Q: The target is a PqqD family protein from an unclassified Sphingomonas, and the binder is an antibody Fv, numbered sequentially along its heavy (HC) and light (LC) chains.

Target: MIDDHSIIRRRPDLITADVDGESIVLNSVTGTFYQLNASAARIWQLVESPQTLAAMVAHLTERFDVTAEQCRVDVLELIESLQGRGLVETA

Starting design: VH: QVQLQQSGPELVRPGVSVKISCKGSGHTFTNYIFHWVRQSHVKSLEWIGVIIAGNGNTNYNQRFKGKATMTVDKSSSTAYLELARLTSEDSAIYYCSRTSDEEMFTLRYWGQGTTLTVSS VL: DIMLTQSPLSLPVSLGDQASISCRSSQGPPDKFGKTILEWYLQKPGQSPKLLIYKASKRASGVPDRFSGSGSGTDFILKISRVEAEDLGVYYCFQVQGDTMTFGGGTKLEIK

This is the structural model for those sequences.
């Protein structure tokens, strides 16, 4: 279960290409590709270093017109999707 | 300039194996990934698979599993495609392709192609 | 399996015409956070294919601005604003999704 204090980090052996605010991620173990849309790429860029859910929400609410509650819901949904795809993990 | 030099044409009988080479640029070889693609009159372009030069890991098109084996030799900066149990349906031009720094993961640079003819 | 359907199969033009080539995929983006990875390649007679467009709409280095790509989801279009002789050949779309990569069947651009 991911909570505000959970540390989210990229899994190893991933290669990212960033073009025009979007990211393509290659899993170098499996040879598989995933292109993130612009909003997902923002989160992906934040987790270049390990981050807590709370820190990501704070960063995003400071820069975008979104409530902390809605931002947390959206970020959590994305993190769960990335985790299910083997792109991030909790530390 | 990036150049991919492929081995020459092959004329073989059914049932044998062949190994096609693709020699890449020197000291940056392991930074890139390589695709293999074939082209026939019947199927046009078909993606065979990708190999990551830095670690040798592969992802094959399901249709070529058991037919194709991709490898790399880091010391010679060469990617290889081996094709087994050849039939006339394997007659095609076989291309290697490498990614670039700018257009990462695309089939940016292409070898000249290797024509394989499997006699009936 | 991904099916990429290009239309038309053959596109006869006069030099200077606008040309438009369609690519339709049987599969859209993998989820609401992902996008379809879609590329365009040109194979001129007697040559290896060459990258034209990646990310559906971004021109590769050295590609003239008369080429433009558009589309999202399952429907993609390559346009050439004014066809020149060096643009003749066969155009292929190419989709990457997870562990699967597929070429379209090709569209031959040729002189009327």
């Amino acid at each position: 279960m991911i909570d505000d204090h959970s540390i989210i980090r990229r899994r190893p052996d991933l290669i990212t290409a960033d073009v025009d605010g979007e990211s393509i991620v290659l899993n170098s173990v499996t040879g598989t590709f995933y292109q993130l849309n612009a909003s997902a790429a923002r989160i992906w860029q934040l987790v270049e270093s390990p981050q807590t859910l709370a820190a990501m929400v704070a960063h995003l609410t400071e820069r975008f017109d979104v409530t902390a509650e809605q931002c947390r819901v959206d970020v959590l949904e994305l993190i769960e999707s990335l985790q299910g795809r083997g792109l991030v993990e909790t530390a | 300039q990036v150049q991919l030099q492929q081995s020459g044409p092959e004329l073989v009988r059914p049932g044998v194996s062949v190994k096609i080479s693709c020699k890449g640029s020197g000291h940056t070889f392991t930074n890139y990934i390589f695709h293999w693609v074939r082209q026939s009159h019947v199927k046009s372009l078909e993606w065979i698979g990708v190999i990551i030069a830095g670690n040798g890991n592969t992802n094959y098109n399901q249709r070529f599993k058991g037919k194709a084996t991709m490898t790399v030799d880091k010391s010679s900066s060469t990617a290889y495609l081996e094709l087994a149990r050849l039939t006339s349906e394997d007659s095609a031009i076989y291309y290697c392709s490498r990614t670039s720094d700018e257009e990462m993961f695309t089939l940016r640079y292409w070898g000249q192609g290797t024509t394989l003819t499997v006699s009936s | 399996d991904i099916m990429l359907t290009q239309s038309p199969l053959s596109l006869p033009v006069s030099l200077g015409d606008q040309a438009s080539i369609s690519c339709r995929s049987s599969q859209g983006p993998p989820d609401k956070f992902g996008k379809t990875i879609l590329e365009w390649y040109l194979q001129k007679p007697g040559q290896s294919p060459k990258l034209l467009i990646y990310k559906a709409s971004k021109r590769a280095s050295g590609v003239p601005d008369r080429f433009s790509g558009s589309g999202s989801g399952t429907d993609f279009i390559l346009k050439i604003s004014r066809v020149e002789a060096e643009d003749l050949g066969v155009y292929y779309c190419f989709q990457v999704q997870g562990d699967t990569m597929t070429f379209g069947g090709g569209t031959k651009l040729e002189i009327k």

How does this design sit?

A: The structures and outcomes are all computed, so experiments might show something different. LC CDR1 follows the target strand around Gln35 and sets LC Phe33 against nearby helices. LC Lys35, Lys55 and Lys58 pair with target Glu22 or Asp20. HC Phe105 covers a hydrophobic sheet surface, and HC CDR2 hydrogen-bonds to the target loop around Ser28.

Q: The opening round is LC Y54N, at a tyrosine resting on target Val19. What happens?

A: The modelled interaction gets weaker. Asparagine makes no lasting contact, and LC Lys55 loses target Val19 and Glu22, so the ring may also position its neighbor. The start remains the working design.

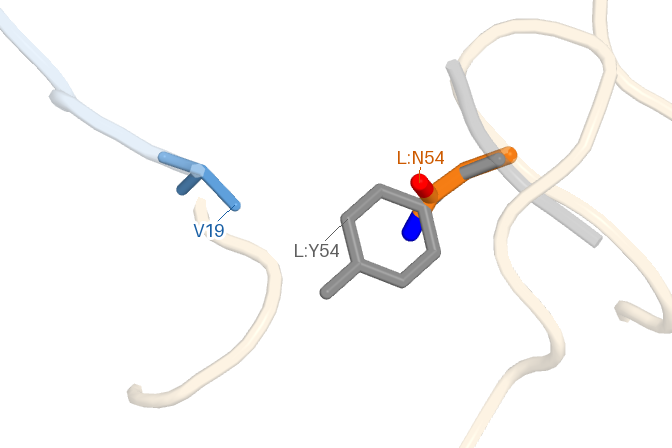
LC Y54N beside target Val19, with the old side chain gray, the new one orange and target residues blue. In every panel, a dashed line is a polar contact in that particular model; some don't hold up in repeat predictions, and the text doesn't count them.

Q: What about HC T106S/L107K, where neither residue steadily touches the target?

A: Predicted binding is essentially unchanged, and the pair is dropped. Both new residues stay off the target. HC Met104 takes over target Ile15 and Leu26 from HC Phe105, perhaps an even trade.

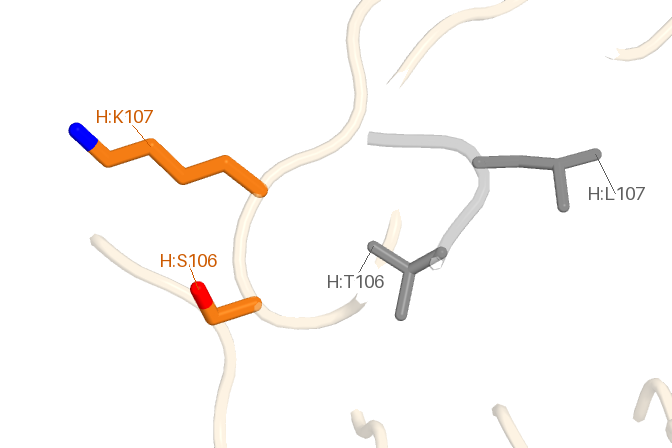
HC T106S/L107K, with the old binder laid onto the new pose.

Q: And HC L107K/LC V96T? The leucine has no stable contact, while the valine meets target Phe33.

A: This is a poorer predicted binder. Threonine still reaches target Phe33, and HC CDR3 contacts shift much as before. Since L107K also appears in the neutral pair, a polar group against that ring is the likelier cause, though it isn't tested alone.

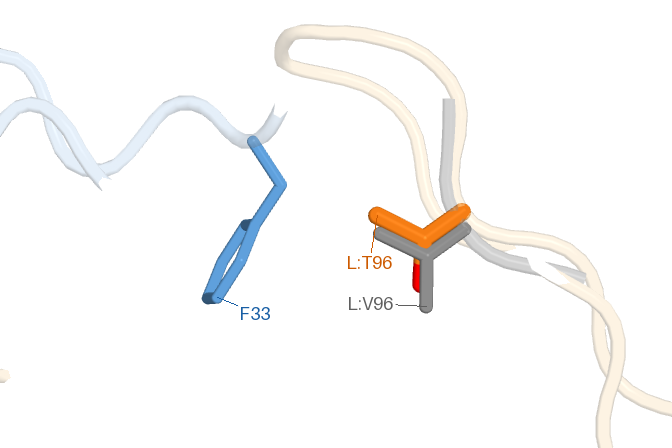
LC V96T beside target Phe33.

Q: HC N55M/N57D replaces two asparagines that hydrogen-bond to the backbone of target Ser28, with HC Asn57 also touching target Val29. How does it fare?

A: It is predicted to impair binding severely. No reliable pose emerges, so contacts can't explain the loss. One possibility is that aspartate can't donate the hydrogen bond that asparagine can.

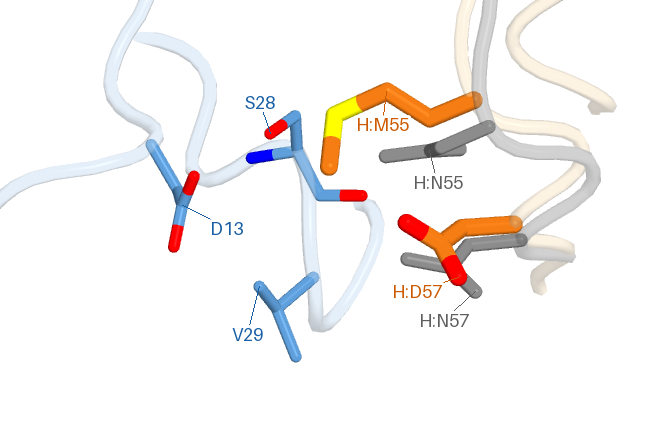
HC N55M/N57D with target Asp13, Ser28 and Val29.

Q: LC Phe33 lies against target Ala40, Glu77, Leu78 and Ser81. What does LC F33L do?

A: The predicted effect is negative. Leucine keeps the backbone bond to target Asn37 and reaches Arg85, but leaves Glu77, while LC Asp31 loses its bond to target Ser81. A broad ring probably fills this helical site better.

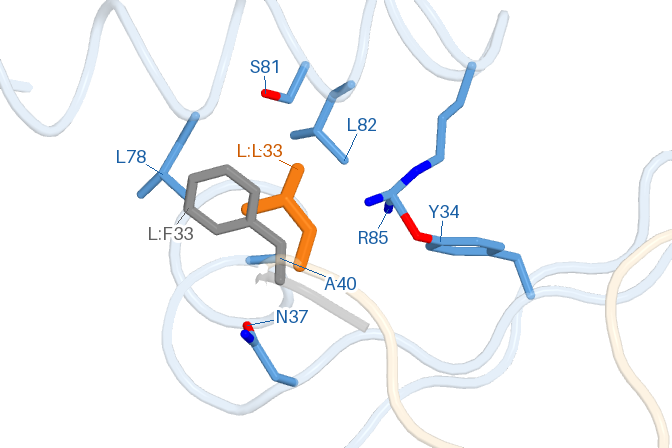
LC F33L among target Asn37, Ala40, Leu78, Ser81 and Arg85.

Q: And LC D99Q, where the aspartate only grazes target Thr32?

A: The modelled interaction holds about level, and the swap isn't kept. Glutamine settles against target Thr32, but LC Phe33 loses target Ala40, which may cancel the gain.

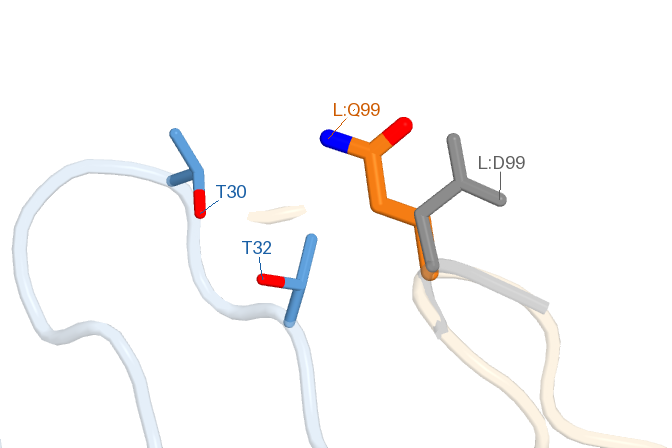
LC D99Q near target Thr30 and Thr32.

Q: HC N55R changes just one of the asparagines bonded to target Ser28. What follows?

A: The variant is predicted to bind far more weakly. Arginine touches Ser28 and forms a salt bridge with target Asp13, but both hydrogen bonds to the Ser28 backbone disappear, including the one from HC Asn57. Disturbing that neighbor may cost more than the charge pair returns.

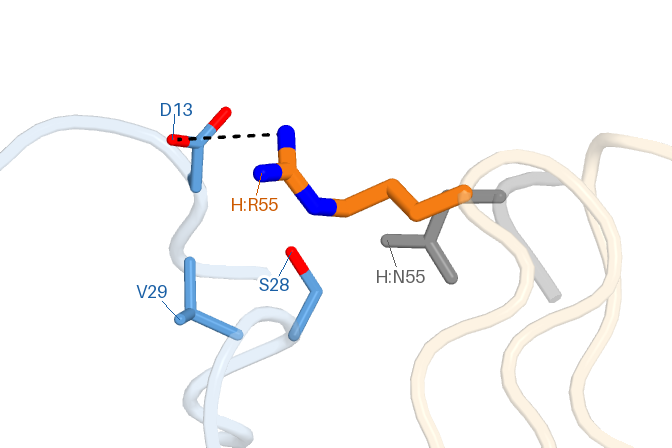
HC N55R with target Asp13, Ser28 and Val29.

Q: Next is HC V50T/LC F33Y. The valine brushes target Gly31, and the phenylalanine occupies the helical site. What is the result?

A: The pair is predicted to improve binding and becomes the working design. Tyrosine retains the ring's packing and adds a hydrogen bond to target Glu77, while threonine has no persistent contact. The tyrosine hydroxyl is a plausible reason, but the swaps aren't separated.

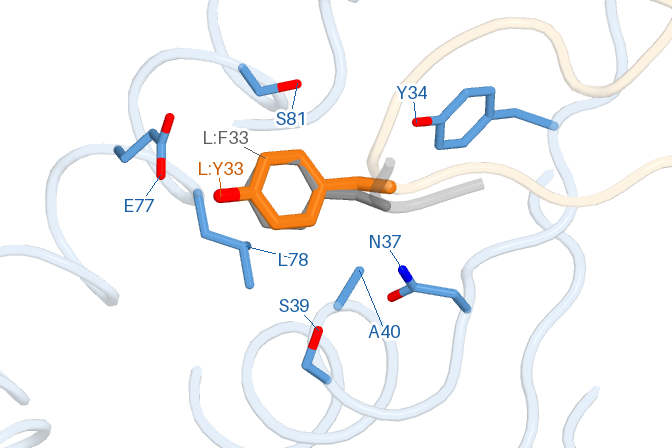
LC F33Y among target Asn37, Ala40, Glu77, Leu78 and Ser81.

Q: HC Ile52 now rests on target Leu26 and Ser28. How about HC I52M?

A: The modelled interaction gets weaker, so isoleucine stays. Methionine gives up both contacts for target Gly31, suggesting that a compact, branched shape fits better.

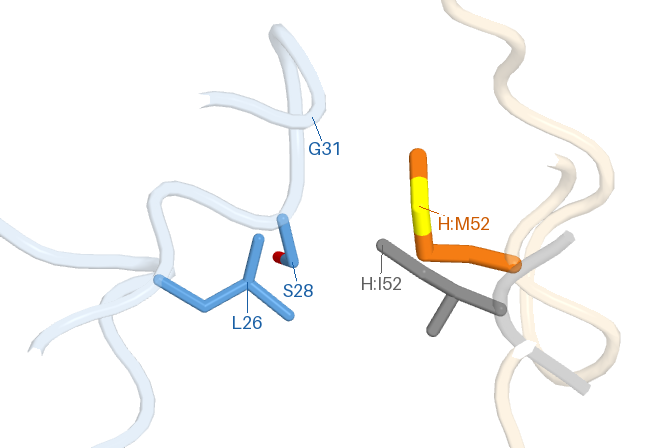
HC I52M with target Leu26, Ser28 and Gly31.

Q: LC Gly34 hydrogen-bonds through its backbone to target Tyr34. What comes of LC G34F?

A: It is a better predicted binder, and the swap joins the working design. The ring lies against target Tyr34, Leu36, Arg85 and Leu87, probably covering a largely nonpolar patch that glycine leaves open.

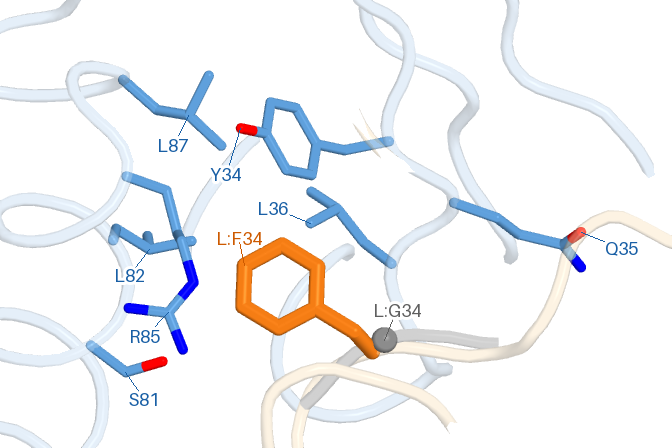
LC G34F among target Tyr34, Leu36, Arg85 and Leu87.

Q: LC K32N/F34L changes that ring and a lysine that pairs with target Glu77 and bonds to Asn37. What is the effect?

A: The predicted effect is negative. The backbone bond to target Asn37 survives, but the salt bridge goes, and leucine falls short of target Leu87. Either loss could be responsible.

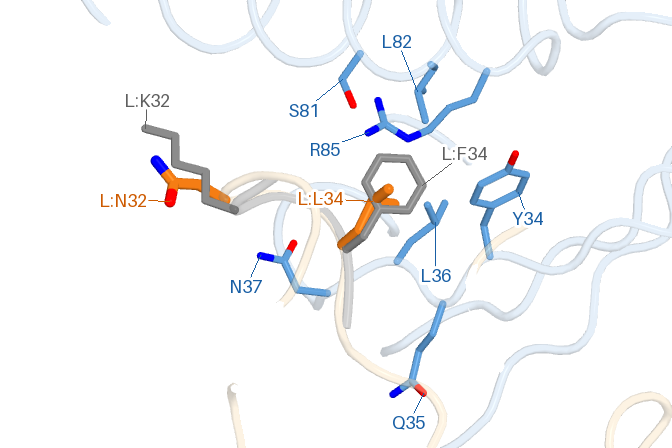
LC K32N/F34L with target Tyr34, Leu36, Asn37 and Arg85.

Q: What about HC M104F/LC T36L? The methionine spans target Ile15 to Ala17 and Ile24 to Leu26, and the threonine skims target Gln35.

A: This variant is predicted to bind more tightly, and both swaps are carried forward. Phenylalanine keeps the methionine's contacts and adds target Phe33, while leucine still hardly reaches Gln35. Fuller aromatic coverage of the sheet seems the likelier explanation, although neither swap is tried alone.

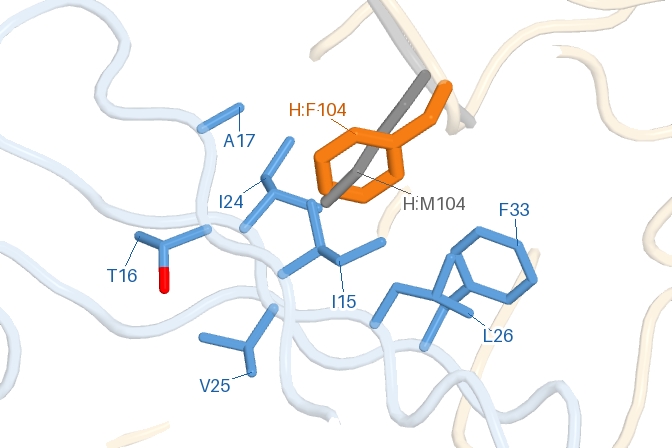
HC M104F over target Ile15, Ala17, Ile24, Leu26 and Phe33.

Q: HC N55I returns to an asparagine bonded to target Ser28. How does it compare?

A: Predicted binding is about the same, and asparagine stays. Isoleucine leans on Ser28 without the hydrogen bond, so that bond appears dispensable here. Both earlier variants at this position also replace or disturb HC Asn57, which may be the more important residue.

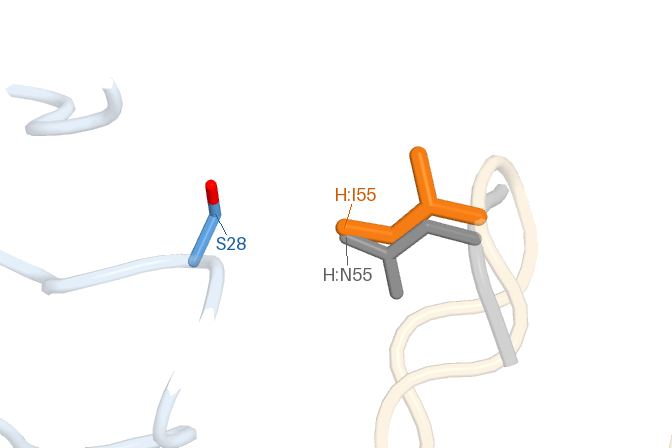
HC N55I beside target Ser28.

Q: LC D31Q/F34Q replaces an aspartate bonded to target Ser81 and the ring on the target's Leu36 patch. What happens?

A: The modelled interaction gets much weaker, with no dependable pose from which to read contacts. Polar glutamine plausibly suits that patch poorly, but losing the aspartate may matter too.

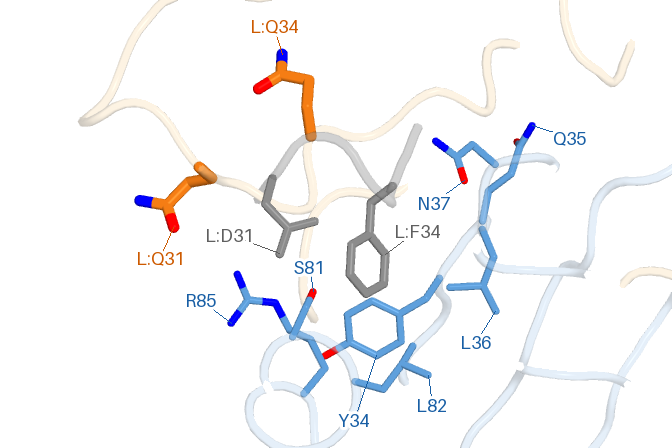
LC D31Q/F34Q laid onto the earlier design's pose, near target Tyr34, Leu36, Ser81 and Arg85.

Q: And LC V96F, at the valine against target Phe33?

A: The predicted effect is neutral, so valine remains. Phenylalanine meets the same target ring. Taken with the threonine variant, this suggests that nonpolar character matters more here than size.

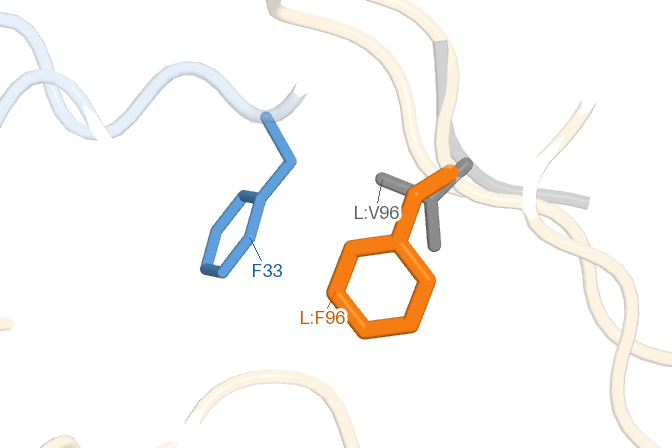
LC V96F beside target Phe33.

Q: Which design comes out best overall?

A: The one carrying HC V50T/M104F and LC F33Y/G34F/T36L. It is a far better predicted binder than the start, with a confidently modelled interface.

Final design: VH: QVQLQQSGPELVRPGVSVKISCKGSGHTFTNYIFHWVRQSHVKSLEWIGTIIAGNGNTNYNQRFKGKATMTVDKSSSTAYLELARLTSEDSAIYYCSRTSDEEFFTLRYWGQGTTLTVSS VL: DIMLTQSPLSLPVSLGDQASISCRSSQGPPDKYFKLILEWYLQKPGQSPKLLIYKASKRASGVPDRFSGSGSGTDFILKISRVEAEDLGVYYCFQVQGDTMTFGGGTKLEIK

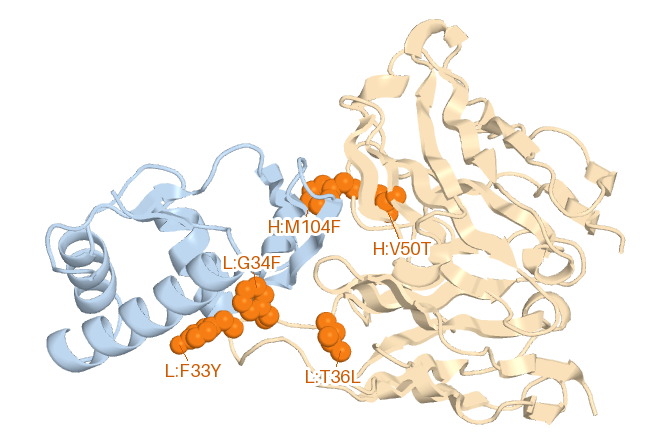
The final complex, with the target pale blue, the binder pale orange and side chains that differ from the start as orange spheres.

Q: What does this target want from a binder?

A: The predictions favor aromatic rings at three places: LC Tyr33 against the target helices, where it can hydrogen-bond to Glu77; LC Phe34 on the patch around target Leu36 and Leu87; and HC Phe104 across the hydrophobic sheet. Only the gain from LC Phe34 is isolated by a single swap.

Around these, they favor keeping HC Asn57 for the target Ser28 backbone, branched HC Ile52, LC Tyr54, a nonpolar residue at LC position 96, and probably the LC lysines facing target Asp20, Glu22 and Glu77. They argue against shrinking the LC CDR1 rings, and against arginine at HC position 55, where a new salt bridge comes at the expense of existing hydrogen bonds.